# Reading a nanobody interface through its mutations

The target is a gamma-butyrobetaine hydroxylase-like N-terminal domain-containing protein from Planctomycetota, possibly just one domain of it. The site spans strands and loops near its N-terminus and farther along the chain.

Target sequence: MPATPTKLEKPSDDRLRITWSDGTLREYTVRELREACPCANCREKHGGPPAPSNELPVLQPGQGGPITLAAMRPAGNYAYNIEFSDGHDSGIYMFELLYRLGKPAE

Starting nanobody (VHH): QVQLVESGGGSVQPGESLRLSCQASGRLSDLHYVAWYRQAPGKQRELVARIDIDGTAEYGDSAWGRFTISRDNTRNTVYLQMTSLNVEDTAVYYCNGERYSYGGPPAFRDYWGRGTQVTVSS

Computed backbone of the complex, before any changes:
Amino acid sequence: MPATPTKLEKPSDDRLRITWSDGTLREYTVRELREACPCANCREKHGGPPAPSNELPVLQPGQGGPITLAAMRPAGNYAYNIEFSDGHDSGIYMFELLYRLGKPAE
Amino acid sequence: QVQLVESGGGSVQPGESLRLSCQASGRLSDLHYVAWYRQAPGKQRELVARIDIDGTAEYGDSAWGRFTISRDNTRNTVYLQMTSLNVEDTAVYYCNGERYSYGGPPAFRDYWGRGTQVTVSS
């Protein structure tokens, strides 16, 4: 019954497209995925005190580009572990969560 | 693990040509897409060209008509032939590869090289 991913595409380095087993095609921004990370540290950023320094995952002088996806690895048959270019890789994204996120693509 | 190593960067004068090489440590055919990105000082990184496993290429706006991406699976190398270079092409050029895996839910991993400097100045 639950939809499962059948294809992954990256139309650009800041976007992800997932084809689902029911034929649904959804597109995500990498920032949206990063903001939706369910891990404890990311939940603290949403509801906790500010980061203790200027060490936010923001570009340093001489570094460029927006955050990008480094990897998507299956966790069982029900989720992805998603690694980002800032090194963050502790989020486990249930397929049910991913199916709700993003927007329809053509 | 795949490692990507860029070469062929350097200093040239406007109007000259350069060929960049990106050599893969594993089989290039394991990478579904290989791309060149560039980043000039103070600018965001941008796509220059991308080539898929079948040899189909696409180009960013800055490269269209002047640059050609190609892949040679027997040498495990992707090339970026750059012609009619101008000062605006000065940047660090990065090789990027994407590997996809099957057998369950699909997976992927990106690989990035360290970059090679291209400087165009008179």
């Amino acid at each position: 019954m639950p939809a499962t991913p059948t294809k992954l595409e990256k139309p650009s380095d800041d976007r992800l497209r997932i084809t689902w087993s029911d034929g649904t095609l959804r597109e995500y921004t990498v920032r949206e995925l990063r903001e939706a990370c369910p891990c404890a540290n990311c939940r603290e950023k949403h509801g906790g005190p500010p980061a203790p320094s200027n060490e936010l995952p923001v570009l340093q002088p001489g570094q460029g580009g927006p955050i990008t996806l480094a990897a998507m690895r299956p966790a069982g048959n029900y989720a992805y572990n998603i690694e980002f270019s800032d090194g963050h890789d502790s989020g486990i994204y249930m397929f049910e969560l991913l199916y709700r996120l993003g927007k329809p693509a053509e | 693990q795949v490692q990507l190593v860029e070469s062929g960067g350097g200093s040239v004068q406007p109007g000259e040509s350069l060929r960049l090489s990106c050599q893969a440590s594993g089989r290039l055919s394991d990478l579904h897409y290989v791309a060149w990105y560039r980043q000039a000082p103070g600018k965001q990184r941008e796509l220059v060209a991308r080539i898929d496993i079948d040899g189909t290429a696409e180009y960013g706006d800055s490269a269209w008509g002047r640059f050609t991406i190609s892949r040679d699976n027997t040498r495990n190398t992707v090339y970026l032939q750059m012609t009619s270079l101008n000062v605006e092409d000065t940047a660090v050029y990065y090789c990027n590869g994407e590997r996809y895996s099957y057998g369950g839910p699909p997976a992927f991993r990106d690989y990035w090289g360290r970059g090679t400097q291209v400087t165009v100045s008179s």

The site includes target Pro5 to Asp13 and Gly64 to Pro74, with Tyr80 and the helical Phe95 nearby. Numbering is sequential along each chain, rather than by an antibody scheme, and residues belong to the nanobody unless marked as the target's.

All structures and binding effects here come from prediction, not measurement. Each candidate is built from and compared with the reference, the best design so far.

## 1. Positions 100, 101 and 110

What do p.Tyr100Phe, p.Ser101Tyr and p.Asp110Ala do together in CDR3?

The candidate is predicted to bind better and becomes the reference. Phe100 keeps the packing on target Leu8 and adds target Lys10. Ala110 gives up a salt bridge to that lysine but retains its backbone hydrogen bond and packing with target Ala70. Position 101 makes no lasting contact either way, while Arg50 gains a hydrogen bond to the target Lys10 backbone. No single mutation can be credited.

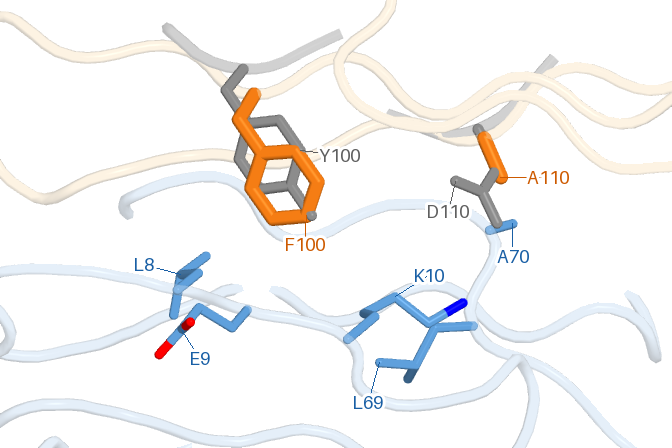
Close-up of p.Asp110Ala and p.Tyr100Phe with target Leu8, Lys10 and Ala70, showing old side chains in gray, new ones in orange and target residues in blue. These views use one predicted model apiece and draw its polar contacts as dashes; a bond that most other predictions lack is treated as absent in the text.

## 2. Position 102

How does p.Tyr102Pro in CDR3 affect the complex?

It is predicted to stabilize the complex and is carried forward. The tyrosine only grazes target Thr6 to Leu8, and proline makes no steady contact. Elsewhere, Tyr33 now packs on target Lys10 and hydrogen-bonds to its backbone. Proline restricts backbone motion, so it may help indirectly by shaping the loop.

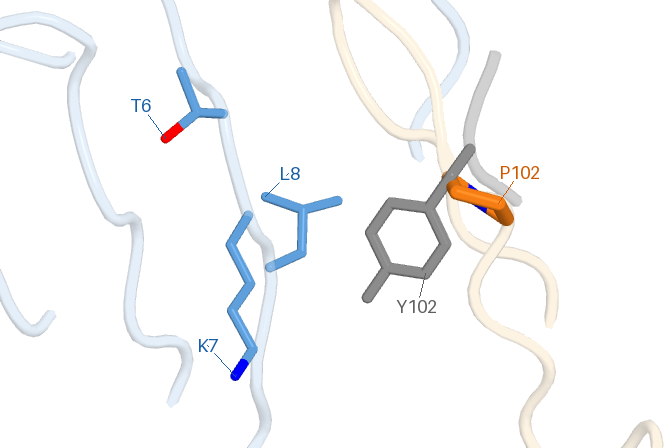
Close-up of p.Tyr102Pro with target Thr6, Lys7 and Leu8.

## 3. Positions 58, 106 and 110

What follows from p.Glu58Asp in CDR2, with p.Pro106Leu and p.Ala110Ile in CDR3?

The candidate is predicted to bind far worse, so the reference stands. Pro106 lies along target Pro5 to Leu8, whereas leucine reaches only Thr6 and Lys7 of that stretch. The pose shifts and Tyr33 loses target Lys10, which Ile110 now touches. Asp58 escapes the like charge of target Asp13, but any benefit seems outweighed.

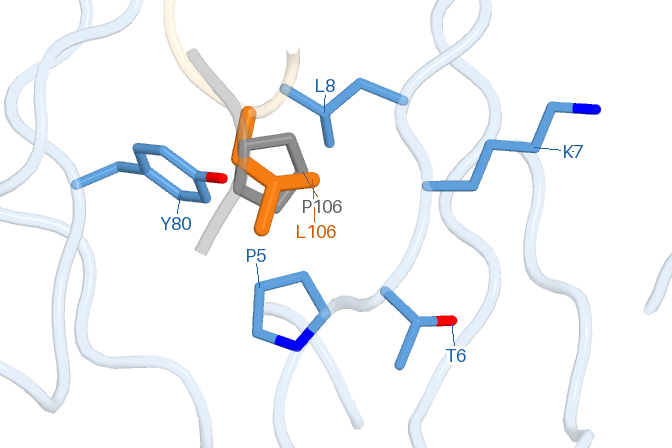
Close-up of p.Pro106Leu with target Pro5 to Leu8 and Tyr80.

## 4. Positions 50, 100 and 108

How does p.Arg50Asn in CDR2 fare alongside p.Phe100Met and p.Phe108Tyr in CDR3?

The combination is predicted to weaken binding greatly and is dropped. Asn50 loses arginine's hydrogen bond to the target Lys10 backbone and its packing on target Ser12 and Asp13. Met100 keeps only target Leu8, and Tyr108 no longer packs on target Ala70 or Met72. Any of these losses could contribute.

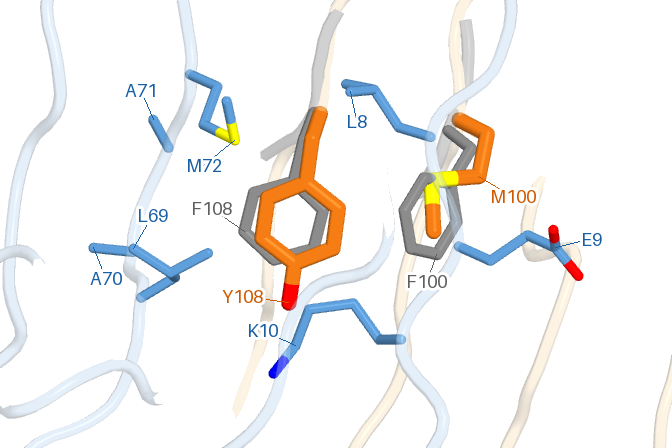
Close-up of p.Phe108Tyr and p.Phe100Met with target Leu8 to Lys10 and Leu69 to Met72.

## 5. Positions 107 and 108

What happens with p.Ala107Leu and p.Phe108Arg in CDR3?

The candidate is expected to be a much weaker binder and is set aside. Its placement is too uncertain to read contacts from. In the reference, Ala107 brushes the target, while Phe108 packs on target Lys10 and Leu69 to Met72. A positive charge plausibly fits poorly on this largely nonpolar patch beside a lysine.

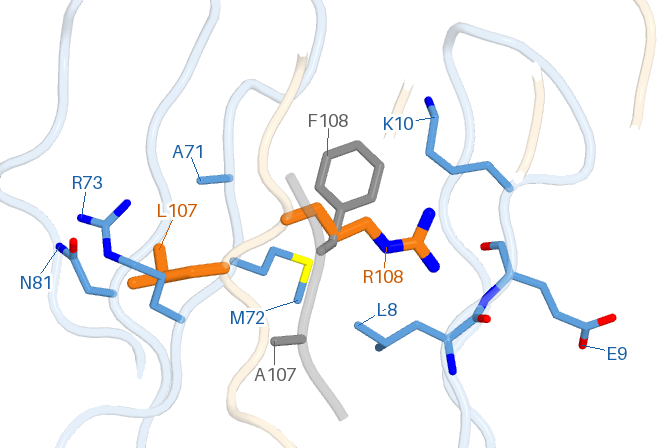
Close-up of p.Phe108Arg and p.Ala107Leu, laid onto the reference pose, with target Leu8, Lys10, Ala71, Met72 and Arg73.

## 6. Positions 33 and 105

What is the effect of p.Tyr33Phe in CDR1 with p.Pro105Val in CDR3?

The pair is predicted to destabilize the complex and is not kept. Lacking a hydroxyl, Phe33 cannot hydrogen-bond to the target Lys10 backbone, and here its packing goes too. Val105 retains target Pro74, Tyr80 and Phe95 but loses target Pro5.

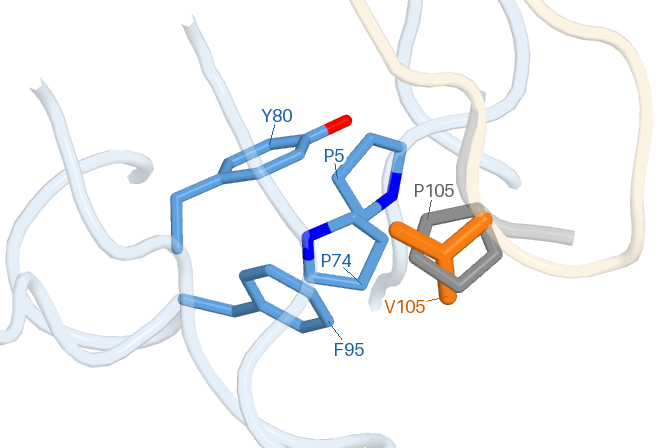
Close-up of p.Pro105Val with target Pro5, Pro74, Tyr80 and Phe95.

## 7. Positions 31 and 54

How do p.Leu31Ile in CDR1 and p.Asp54Tyr in CDR2 change the picture?

They are predicted to strengthen binding, giving a new reference. Neither position steadily touches the target before or after. Glu58 gains packing on target Ser12, but the contacts do not really explain the result.

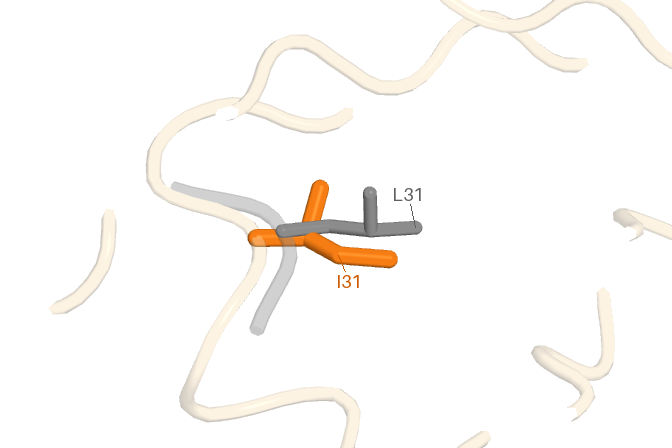
Close-up of p.Leu31Ile, with no target residue near enough to be drawn.

## 8. Position 33

What does p.Tyr33Asp do on its own?

It is predicted to destabilize the complex severely, and Tyr33 stays. Aspartate might seem a natural partner for target Lys10, yet it makes no steady contact. Tyrosine's packing and hydrogen bond vanish, as does the Arg50 bond to the same backbone. Reach and shape appear to matter more here than opposite charge.

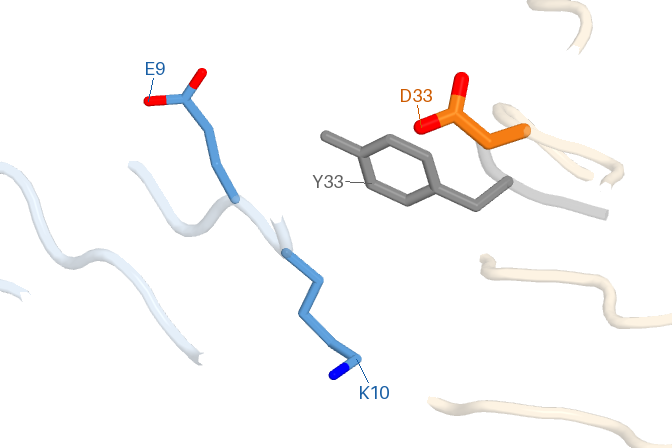
Close-up of p.Tyr33Asp with target Glu9 and Lys10.

## 9. Positions 50, 98 and 107

What comes of p.Arg50Asn with the CDR3 mutations p.Glu98Trp and p.Ala107Ile?

The candidate is predicted to bind much worse, leaving the reference unchanged. Asn50 again loses touch with the target. Trp98 packs on target Lys10 and Leu69 but cannot form glutamate's salt bridge to the lysine. Ile107 gains packing on target Met72 to Pro74, apparently too little to compensate.

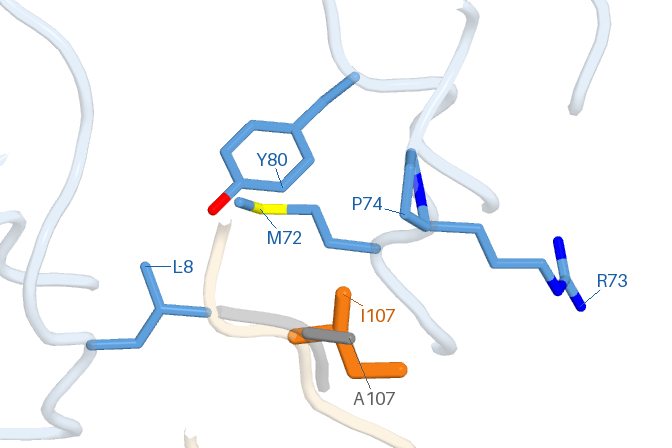
Close-up of p.Ala107Ile with target Met72, Arg73 and Pro74.

## 10. Positions 100 and 107

How does p.Ala107Ile fare when paired with p.Phe100Ile?

This candidate is expected to be a stronger binder and becomes the reference. Ile107 packs on target Pro74, which alanine only skims. Ile100 keeps target Leu8 while giving up target Glu9 and Lys10. Branched nonpolar side chains may fit these nonpolar partners well, though their separate contributions are unknown. The previous candidate also carries Ile107, a reminder that a group's outcome does not judge each member.

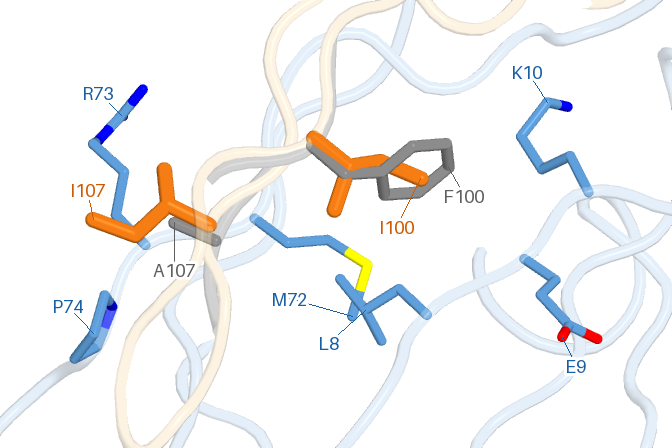
Close-up of p.Phe100Ile and p.Ala107Ile with target Leu8 to Lys10 and Met72 to Pro74.

## 11. Positions 33 and 108

What results from combining p.Tyr33Phe and p.Phe108Met?

They are predicted to weaken binding and are discarded. Phe33 still packs on target Lys10 but lacks the hydrogen bond. Met108 keeps target Leu69 and Met72, including the backbone bond to the latter, while losing target Lys10, Ala70 and Ala71. A flexible chain seems to cover this patch less well than a ring.

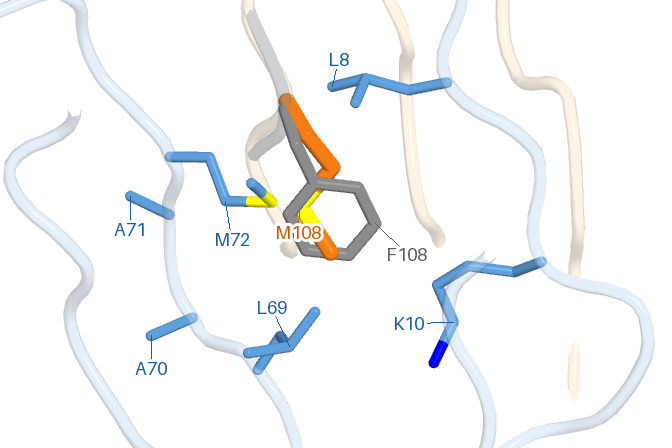
Close-up of p.Phe108Met with target Lys10 and Leu69 to Met72.

## 12. Positions 30 and 100

What do p.Asp30Ser in CDR1 and p.Ile100Tyr in CDR3 bring?

The candidate is predicted to bind far worse, so the reference holds. Position 30 has no steady contact in either form. Tyr100 still packs on target Leu8 and gains a hydrogen bond to the target Lys10 backbone, but Tyr33 loses its hold on that residue. The two tyrosines may compete, so a new hydrogen bond need not be a net gain.

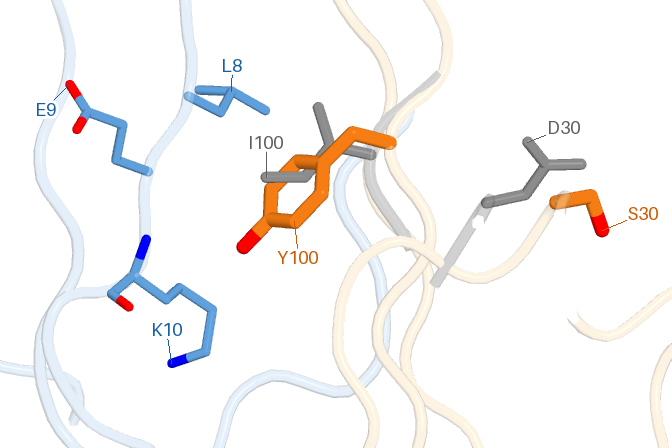
Close-up of p.Ile100Tyr and p.Asp30Ser with target Leu8, Glu9 and Lys10.

## 13. Positions 107 and 108

How does the complex respond to p.Ile107Thr and p.Phe108Val?

The pair is predicted to destabilize it and is left behind. Thr107 still meets target Pro74. Val108 keeps target Met72 and picks up target Leu8, but loses target Lys10 and Leu69 to Ala71, probably because it is too small to span them.

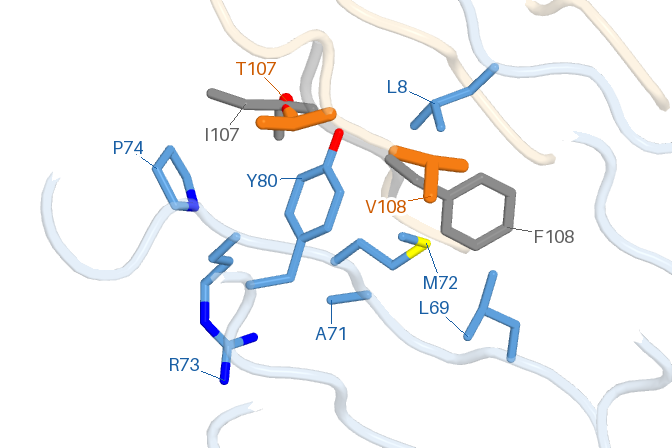
Close-up of p.Phe108Val and p.Ile107Thr with target Leu8, Leu69, Ala71, Met72 and Pro74.

## 14. Position 50

What does p.Arg50Thr do alone?

It is predicted to weaken binding sharply, and Arg50 remains. Threonine keeps none of arginine's contacts with target Lys10, Ser12 and Asp13, and Tyr37 loses its hydrogen bond to target Asp13. Arginine's length and hydrogen-bonding tip seem worth the cost of a like charge near the lysine, consistent with both Asn50 candidates.

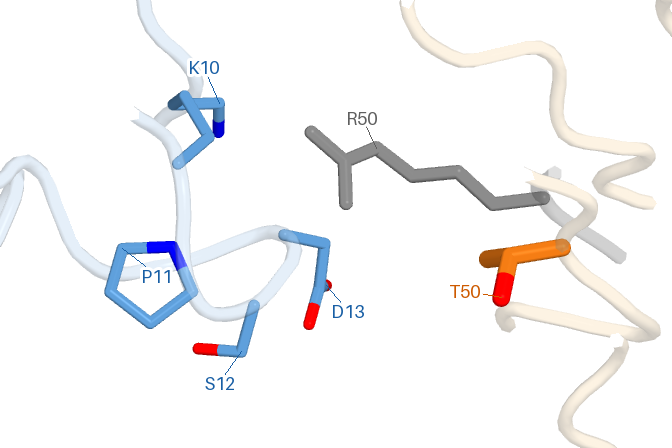
Close-up of p.Arg50Thr with target Lys10 to Asp13.

## 15. Positions 108 and 109

What is the outcome of p.Phe108Ile with p.Arg109Tyr in CDR3?

The candidate is expected to be a weaker binder and is not adopted. Tyr109 removes a positive charge near target Arg73 and packs on target Ala71, which looks helpful. However, Ile108 loses target Ala70 and Ala71 while gaining target Leu8. Losing the ring may outweigh the charge relief.

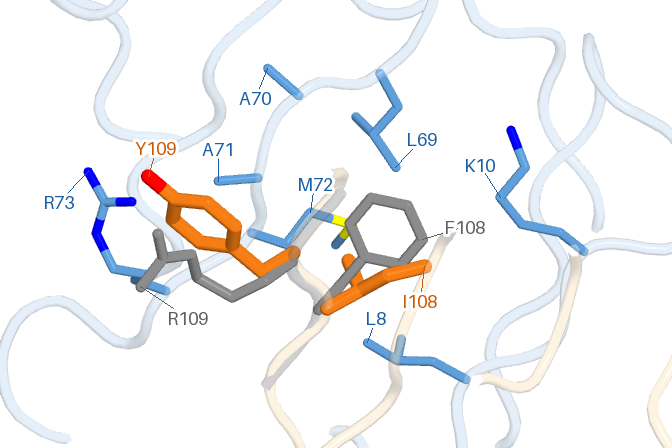
Close-up of p.Phe108Ile and p.Arg109Tyr with target Leu8, Lys10 and Leu69 to Arg73.

## 16. Positions 33 and 106

What follows from p.Tyr33Glu and p.Pro106Ile?

They are predicted to destabilize the complex greatly, so the reference stays. Glu33, like aspartate, fails to engage target Lys10. Ile106 packs on target Arg73 instead of target Pro5 to Leu8, and the hydrogen bond between its backbone and target Tyr80 is lost.

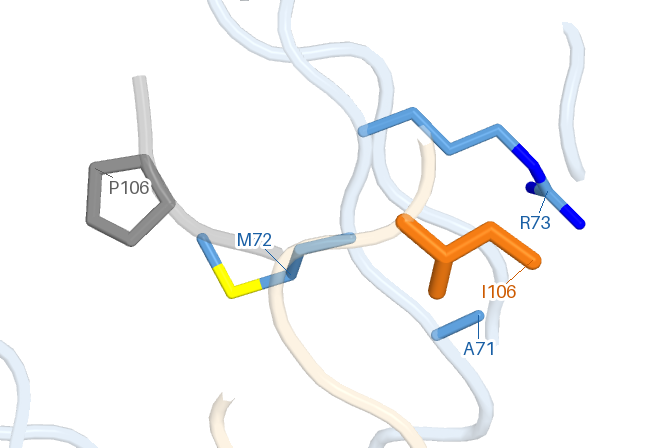
Close-up of p.Pro106Ile with target Ala71 to Arg73, with the old binder laid onto the new pose.

## 17. Position 106

What is the effect of p.Pro106Arg by itself?

The candidate is predicted to bind much worse and is dropped. No reliable pose emerges, so its contacts are unknown. Together with the leucine and isoleucine candidates, this suggests that proline's compact, rigid ring suits the surface along target Pro5 to Leu8.

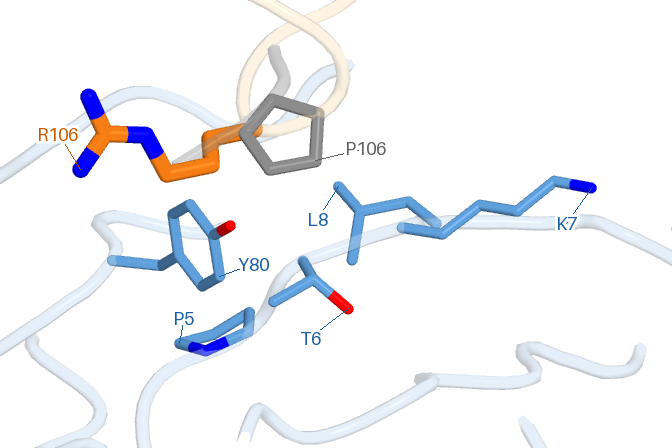
Close-up of p.Pro106Arg with target Pro5 to Leu8 and Tyr80.

## 18. Positions 50 and 108

How do p.Arg50Ser and p.Phe108Tyr fare together?

The candidate is expected to be a far weaker binder, and the reference stands. Tyr108 preserves phenylalanine's contacts and adds a hydrogen bond to the target Leu69 backbone. Ser50, however, loses arginine's contacts, and Glu98 loses its salt bridge to target Lys10. Given the threonine result, position 50 is the likelier cause.

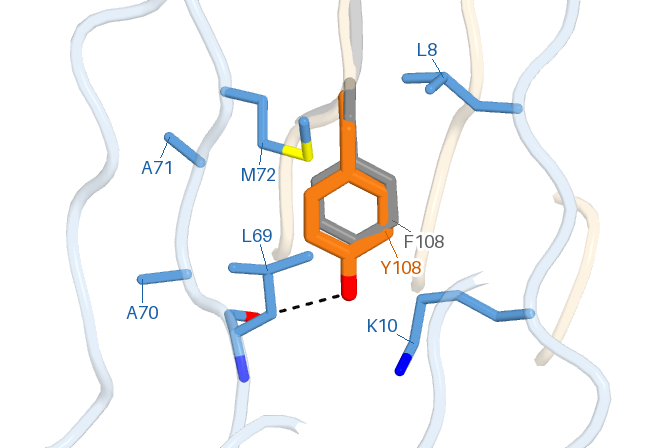
Close-up of p.Phe108Tyr with target Lys10 and Leu69 to Met72.

## What this target wants from a binder

The best design overall is candidate 10, which is predicted to bind far better than the starting nanobody, with a confidently modelled interface. It carries p.Leu31Ile, p.Asp54Tyr, p.Tyr100Ile, p.Ser101Tyr, p.Tyr102Pro, p.Ala107Ile and p.Asp110Ala.

Final sequence: QVQLVESGGGSVQPGESLRLSCQASGRLSDIHYVAWYRQAPGKQRELVARIDIYGTAEYGDSAWGRFTISRDNTRNTVYLQMTSLNVEDTAVYYCNGERIYPGGPPIFRAYWGRGTQVTVSS

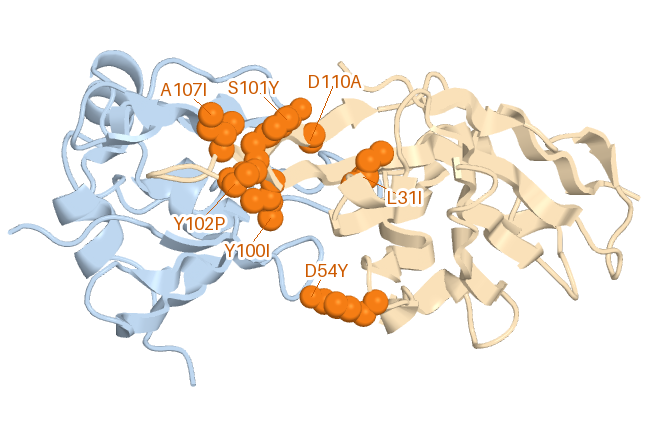
The whole final complex, with the target in pale blue, the binder in pale orange and side chains that differ from the start as orange spheres.

The predictions favor surrounding target Lys10 with long side chains. Tyr33 and Arg50 pack on it and hydrogen-bond to its backbone, while Glu98 supplies a salt bridge. Arg50 also reaches target Ser12 and Asp13, with framework Tyr37 and Leu47 joining it at the aspartate.

In CDR3, they favor rigid and nonpolar residues: Pro106 along target Pro5 to Leu8, Pro105 against target Pro74, Tyr80 and Phe95, and Pro102 away from direct contact. Ile100 meets target Leu8, and Ile107 meets target Pro74. Phe108 covers target Leu69 to Met72, and it and Ala110 pair backbone to backbone with that stretch. Of these CDR3 positions, only 102 and 106 are tested singly, so the others are less certain.

The predictions argue against short side chains at 50, acids at 33 and replacing Pro106. More tentatively, they disfavor losing the hydroxyl at 33, restoring tyrosine at 100 and giving up the aromatic ring at 108.